# Minibinder substitutions against an Imperialibacter DUF3828 protein

A phenylalanine on one of the target's helices sat amid the binding site, with both helices and loop of the starting binder resting against it. The target was a DUF3828 domain-containing protein from Imperialibacter, possibly a single domain of it, and the design was a 78-residue minibinder. All structures and effects here were computed, and none was confirmed by experiment.

Target sequence: MKALAIFSTLLLGIHFATAHSPEEEKGTAAENLGRQILSSFQNKSIKEYYHLFPSLEELHGLMMANSEAYSVFLDVAKKDFAKVYQKRIKPEIESAYLRTFYAGCELGIEWSEVLFVGAYETEAPRADGTNSLVIEFLSGQKNYKLLVEKVMILSGEWKTTQYINLI

Starting binder: DALDEYRRALDESANSVDDLYEVLFEFLSNFFSEDTADKVVKALKKKIKNSGGSEEEVLKKLKKIFSRFLIFFEIFFS

The two are predicted to dock like this:
């Protein structure tokens, strides 16, 4: 029967498309990063947070992949960039974590007892290769959101930044 | 916000190779020593000079390089 065969083909096609959709993988990646970020606050661990930020070596790789001019920069400035990473970049990540943690405390959030609700992208990725990530969670019976305004998406790896706020 | 000032300076210096190098030097000096910024700018000048090209082609290359530095550093600095 042609109608039954067509219907069955559509159902199988929908199943396969859903199961293998790149958007499902990105949604899963968004939820993975969102869970890891929330877990860092739940565990009161700044170390867990900045493990989700690119390492110095990963930043070197990103620079080399983007422009030959970065090869010139690194040839001359690799040691000084490592100093900037340790003295400016890493402290900004730590400061952003602490600011967000204490903002939650001021609102009455008990971080150790928060429950993950979901995480999702808010827009299409920007031209600079960043995206926005919203993380929804519960504290008590209240809904709260973390916004990571710039999330890096590097060859399927999702990385946090200092652009995190409680909203 | 601080990086927006350098983005505007990039746009305002669009017609002068020397002005673009000066803005790039000031940008790099904000994050590194002046000695390092000077060495990076000198190395870029040498590389771009060795690649040849018209002044218009040099302007285009340098604008692209500076724009990529701004994009990269903007992601990691607030």
């Amino acid at each position: 029967m042609k109608a039954l065969a067509i219907f069955s083909t559509l159902l199988l096609g929908i199943h396969f498309a859903t199961a293998h959709s790149p958007e499902e993988e990105k949604g899963t990646a968004a939820e993975n990063l969102g869970r890891q970020i929330l877990s860092s606050f739940q565990n009161k661990s700044i170390k867990e947070y900045y493990h989700l930020f690119p390492s110095l070596e990963e930043l070197h790789g990103l620079m080399m992949a983007n422009s030959e001019a970065y090869s010139v920069f690194l040839d001359v400035a690799k040691k000084d960039f490592a100093k900037v990473y340790q003295k400016r970049i890493k402290p900004e990540i730590e400061s952003a974590y602490l600011r967000t943690f204490y903002a939650g405390c001021e609102l009455g959030i008990e971080w150790s007892e928060v429950l993950f609700v979901g995480a999702y992208e808010t827009e299409a990725p920007r031209a600079d290769g960043t995206n926005s990530l919203v993380i929804e969670f519960l504290s008590g019976q209240k809904n709260y959101k973390l916004l990571v305004e710039k999330v890096m998406i590097l060859s399927g790896e999702w990385k946090t930044t200092q652009y995190i706020n409680l909203i | 916000d601080a990086l927006d000032e350098y983005r505007r300076a990039l746009d305002e210096s669009a017609n002068s190779v020397d002005d673009l190098y000066e803005v790039l030097f000031e940008f790099l000096s904000n994050f590194f020593s002046e000695d390092t910024a000077d060495k990076v700018v000198k190395a870029l000048k040498k590389k771009i000079k060795n690649s040849g090209g018209s002044e218009e082609e040099v302007l285009k290359k340098l604008k692209k390089i500076f724009s990529r530095f701004l994009i990269f550093f903007e992601i990691f600095f607030s």

Each mutant was made from, and compared with, the best design up to that point, called the parent sequence. Substitutions always refer to the binder.

## 1. I75Y+F77Y

The I75Y+F77Y mutant was predicted to bind the target worse. In helix 4, binder Tyr75 kept the isoleucine's contacts and also reached target Lys150. In the tail, binder Tyr77 hydrogen-bonded to target Arg88 but gave up the phenylalanine's packing on Val84 and Ile89 and its backbone bond to Tyr163. A hydroxyl may fit poorly on that nonpolar patch. Binder Lys47 also lost its salt bridge to target Glu68.

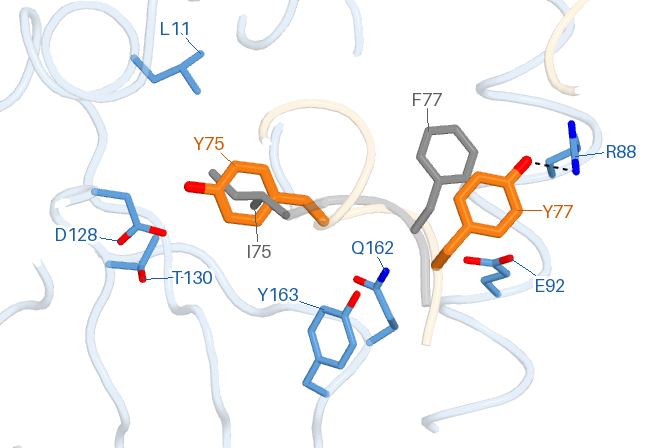
I75Y+F77Y near target Arg88, Thr130 and Tyr163, with old side chains in gray, new ones in orange and target residues in blue. The close-ups each come from a single predicted structure, whose polar contacts are dashed; the text follows the consensus of the predictions, so the two can differ.

## 2. S67L+E74S

S67L+E74S made the binder bind better in the prediction, and this mutant became the parent sequence. Binder position 67, in helix 4, had no lasting target contact as either residue. Further along, Ser74 dropped the glutamate's salt bridge to target Lys150 while keeping the backbone bond to Tyr163. The salt bridge was evidently dispensable, but the contacts did not explain the gain.

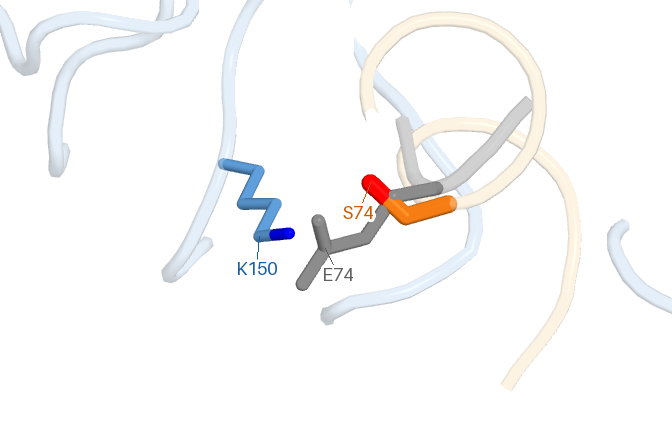
E74S beside target Lys150.

## 3. A43M+F77Y

According to the prediction, A43M+F77Y made the binder worse at holding the target. In helix 3, binder Met43 packed against target Val72 and Val76, which alanine had only grazed. Binder Tyr77, however, no longer packed on target Val84, Arg88 or Ile89, and neighbouring Phe76 lost target Met152 and its backbone bond to Gln162. This second loss with tyrosine suggested that the tail needed a purely nonpolar ring.

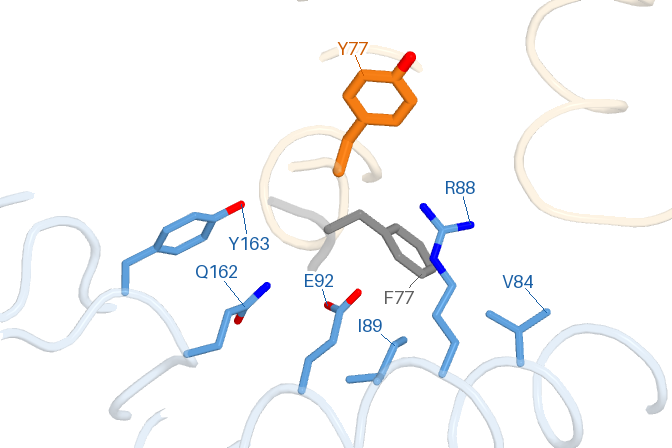
F77Y with target Val84, Arg88, Ile89 and Tyr163.

## 4. A43S+F73Q

Compared with the parent sequence, the binder carrying A43S+F73Q showed a large loss of predicted affinity. Binder Ser43, like alanine, only skimmed target Val72 and Val76. In helix 4, the binder's Phe73 had lain against the target's Phe73 and Phe81, whereas glutamine found no stable partner, and the binder shifted on the target. Removing a ring from this aromatic cluster was the likelier cause.

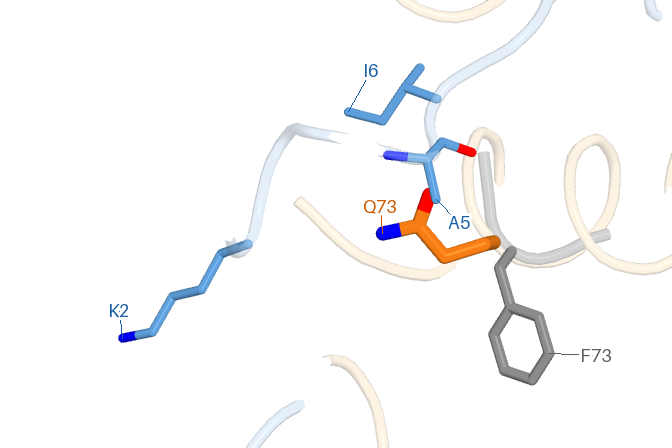
F73Q near target Lys2, Ala5 and Ile6, with the old binder laid onto the new pose.

## 5. V40T+A43L

Per the model, binding fell sharply after V40T+A43L. Binder Val40, in helix 3, had packed on target Phe73 and Val76, but the more polar threonine held only Phe73. Binder Leu43 reached target Val72, while adjacent Leu44 lost that same residue. A hydroxyl on a nonpolar face and crowding by the new leucine could both have contributed.

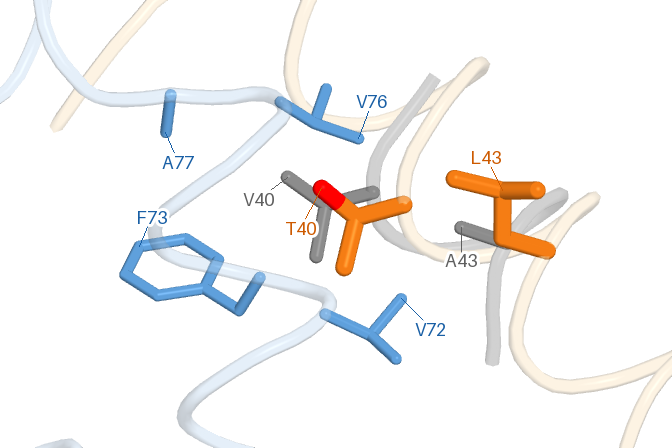
V40T+A43L facing target Val72, Phe73, Val76 and Ala77.

## 6. S33K+S74Y+F76D

S33K+S74Y+F76D greatly weakened predicted affinity, and the mutant could not be placed reliably on the target. Binder Ser33, in a loop, had only brushed target Asp80, and Ser74 had bonded through its backbone to Tyr163. Binder Phe76, at the end of helix 4, had filled a hydrophobic pocket of target Phe53, Leu59, Ile89 and Met152. Burying a carboxylate there should be costly, making F76D the main suspect.

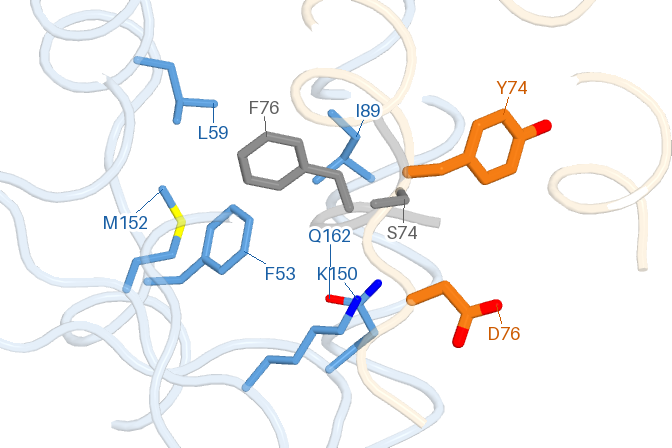
F76D and S74Y laid onto the earlier design's pose, among target Phe53, Leu59, Ile89, Lys150 and Met152.

## 7. F31E+F32V+I75T

The F31E+F32V+I75T mutant was predicted to bind far worse. Binder Glu31, in helix 2, replaced packing on target Arg88 with a salt bridge. In the following loop, binder Val32 kept target Phe73 but fell short of Asp80, Phe81 and Val84. Binder Thr75 stayed on target Met152 and lost Thr130. The new charge pair apparently could not repay the lost hydrophobic bulk.

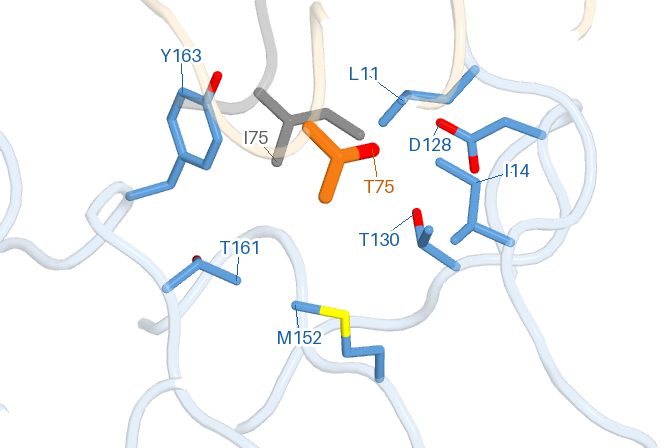
I75T near target Thr130, Met152 and Tyr163.

## 8. F31M+F32L

F31M+F32L made the binder bind worse in the model. Binder Met31 exchanged packing on target Arg88 for a backbone hydrogen bond to it. Binder Leu32 retained target Phe73, Phe81 and Val84, more than valine had, but lost Asp80. The milder loss fitted a preference for bulk at position 32, although the accompanying substitutions differed.

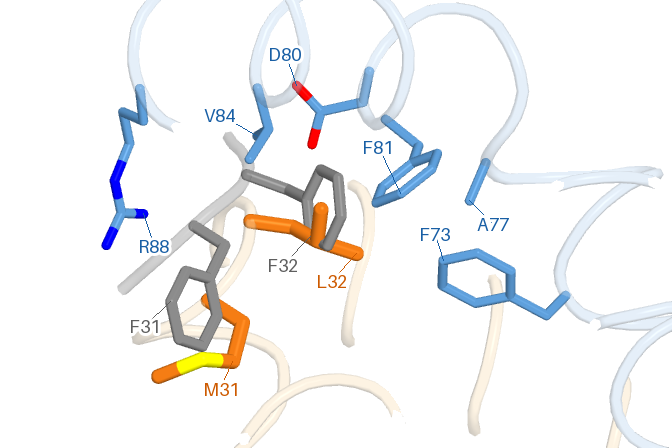
F32L and F31M against target Phe73, Asp80, Phe81, Val84 and Arg88.

## 9. A43G+I71L

According to the prediction, A43G+I71L left the binder worse at holding the target. Binder Gly43 lost the alanine's faint contact with target Val76, and Leu71, in helix 4, packed on target Asp128 just as isoleucine had. So small a change in contacts explained little, though glycine may have destabilized helix 3.

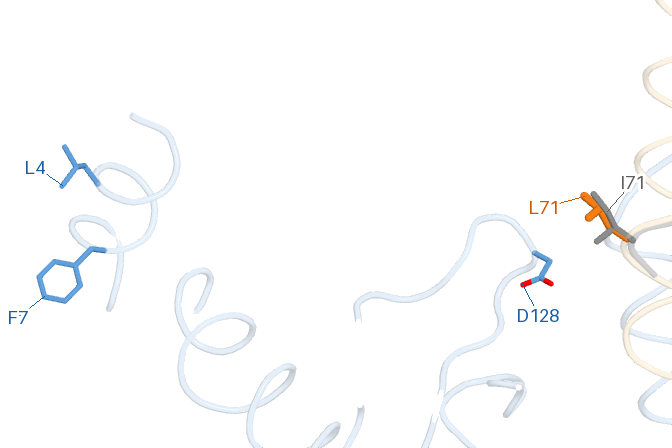
I71L near target Leu4, Phe7 and Asp128.

## 10. R68D+S74K

Relative to the parent sequence, R68D+S74K brought a loss of predicted affinity. In helix 4, binder Asp68 still touched target Ser67 but lacked the arginine's backbone hydrogen bond to Tyr70. Binder Lys74 bonded through the backbone to target Lys150 instead of Tyr163. Losing those original bonds, or bringing two lysines together, may have been responsible.

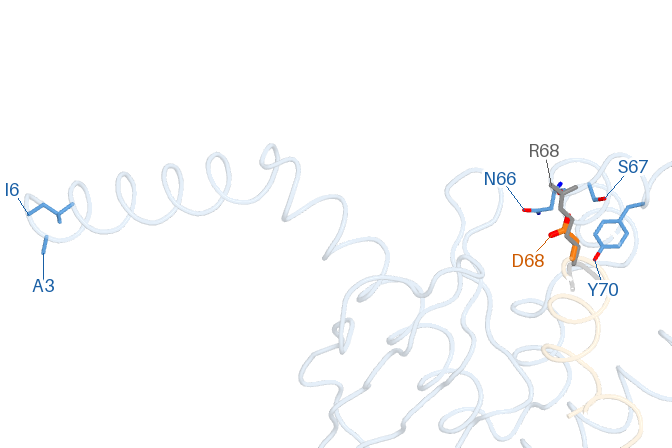
R68D near target Asn66, Ser67 and Tyr70.

## 11. R68M+I71N

Per the model, binding rose after R68M+I71N, and this mutant became the parent sequence. Binder Met68 preserved the contact with target Ser67 and the backbone bond to Tyr70, and added packing on that tyrosine, a natural partner for a flexible nonpolar chain. Binder Asn71 remained against target Asp128, where an amide plausibly suited the charged neighbour better than isoleucine or leucine. Either substitution could have supplied the gain.

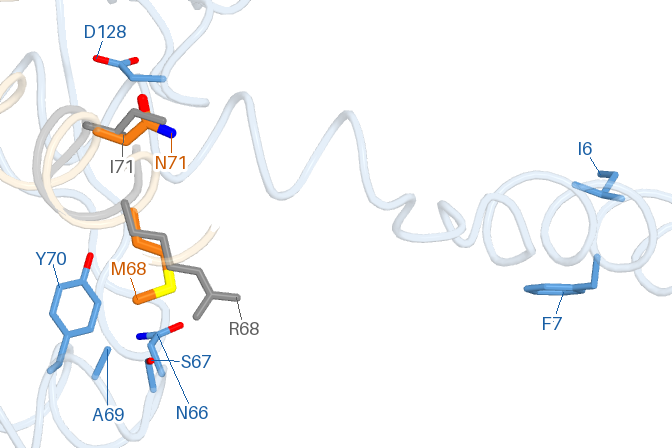
R68M+I71N with target Ser67, Tyr70 and Asp128.

## 12. N30Y+F69L+S74P

N30Y+F69L+S74P severely weakened predicted affinity and left no trustworthy binding arrangement. Binder Asn30, in helix 2, had made a backbone bond to target Arg88. In helix 4, binder Phe69 had packed on target Tyr70 and Phe73, and Ser74 had made a backbone bond to Tyr163. Proline lacks an amide hydrogen and may have distorted this helix, but the other substitutions could not be excluded.

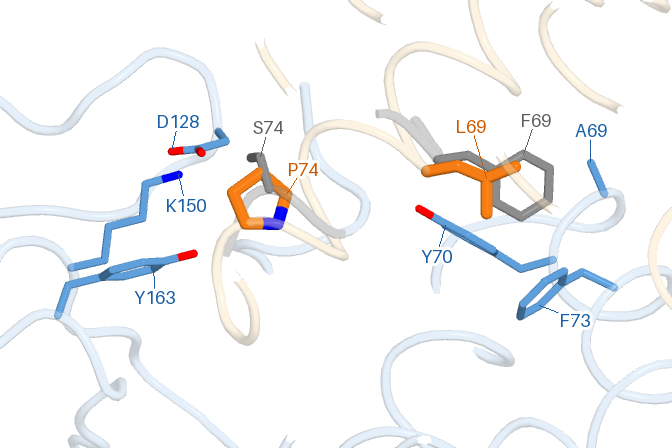
F69L and S74P near target Tyr70, Phe73, Lys150 and Tyr163.

## 13. F69L+F77L

The F69L+F77L mutant was predicted to bind much worse. Binder Leu69 still met target Tyr70 and Phe73, though without a ring to lay against theirs. Binder Leu77 kept target Arg88 and Ile89 but lost Val84 and the backbone bond to Tyr163. Hydrophobicity alone seemed insufficient, with the size or flatness of phenylalanine mattering at one or both positions.

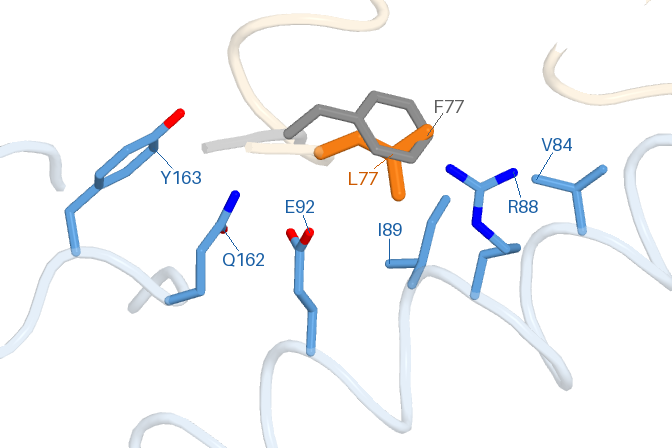
F77L with target Val84, Arg88, Ile89 and Tyr163.

## 14. V23L+K47L+S78N

V23L+K47L+S78N made the binder bind better in the prediction, and this mutant became the parent sequence. Binder position 23, in helix 2, stayed clear of the target. In helix 3, binder Leu47 gave up the lysine's salt bridge to target Glu68 but packed on Glu68, Val72 and, newly, Ala69. Terminal Asn78 settled against target Tyr163, which serine had scarcely reached, and the backbone bond to that tyrosine passed from binder Phe77 to Ile75. Extra packing at either spot may have outweighed an exposed charge pair.

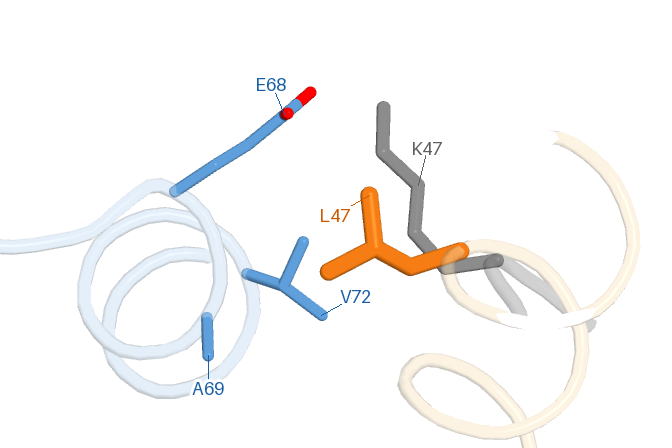
K47L against target Glu68, Ala69 and Val72.

## 15. F31Y+F32H+I75N

According to the prediction, F31Y+F32H+I75N made the binder far worse at holding the target. Binder position 31 remained marginal to target Val84 and Arg88. Binder His32 kept the phenylalanine's partners and even hydrogen-bonded to the backbone of target Phe81, but put a polar ring in largely nonpolar surroundings. Binder Asn75 stayed on target Met152 while losing Thr130 and the backbone bonds to Gln162 and Tyr163. Added polarity at these packed positions probably accounted for the loss.

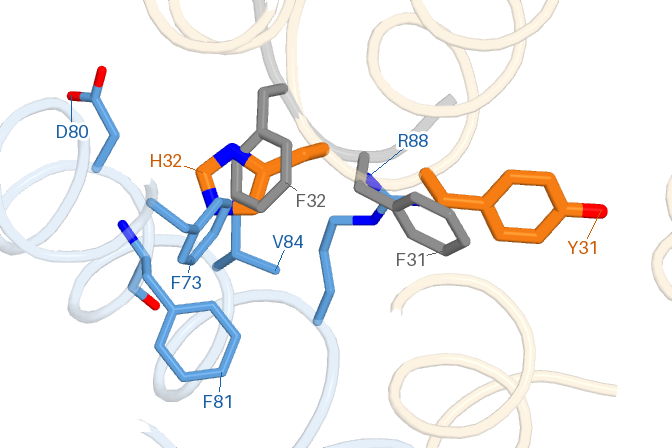
F32H and F31Y near target Phe73, Phe81, Val84 and Arg88, with the old binder laid onto the new pose.

## 16. T36V+K39R

Compared with the parent sequence, the binder carrying T36V+K39R showed essentially no change in predicted affinity, and it was not kept. In helix 3, binder Val36 still touched target Asp80 but lost the threonine's hydrogen bond to it and its packing on Ala77. Binder Arg39, where lysine had made little contact, formed a salt bridge with target Asp80, packed on Val76 and bonded to its backbone. The gains and losses may have cancelled.

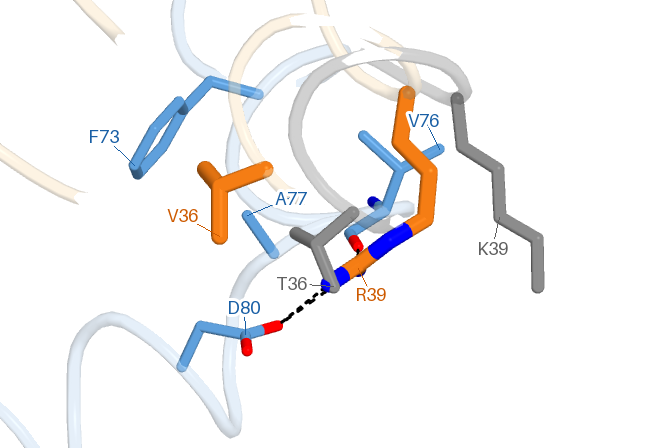
T36V+K39R facing target Val76, Ala77 and Asp80.

## The final design

The best design was mutant 14, carrying V23L+K47L+S67L+R68M+I71N+E74S+S78N. It was predicted to bind far better than the starting binder, with a confidently modelled interface.

Final binder: DALDEYRRALDESANSVDDLYELLFEFLSNFFSEDTADKVVKALKKLIKNSGGSEEEVLKKLKKIFLMFLNFFSIFFN

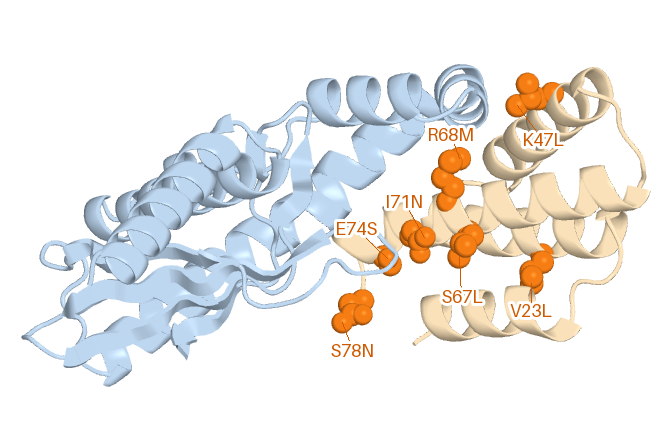
The final complex, with the target in pale blue, the binder in pale orange and side chains that differ from the start as orange spheres.

## What the predictions favored

Substitutions always came in groups, so preferences at single positions remained inferences. The predictions favored a core of binder phenylalanines: Phe32, Phe69, Phe72 and Phe73 around target Tyr70, Phe73 and Phe81; Phe76 in the pocket of target Phe53, Leu59, Ile89 and Met152; and Phe77 over target Val84, Arg88 and Ile89. Binder Phe72 was never varied, but every mutant replacing one of the others fared worse, as did those replacing Ile75, which packed on target Thr130 and Met152.

Along binder helix 3, they favored nonpolar Val40, Leu44 and Leu47 against the target surface from Ala69 to Val76, with a small alanine at 43 and a polar partner for target Asp80. Elsewhere they favored binder Met68 on target Tyr70, Asn71 beside target Asp128, and Ser74 and Asn78 by target Tyr163.

They disfavored polar, charged or smaller side chains in the binder's core, tyrosine at 77, glycine or proline in its helices, and the loss of backbone bonds to target Tyr70, Gln162 and Tyr163. Salt bridges seemed to count for little, and trading hydrophobic packing for one was best avoided.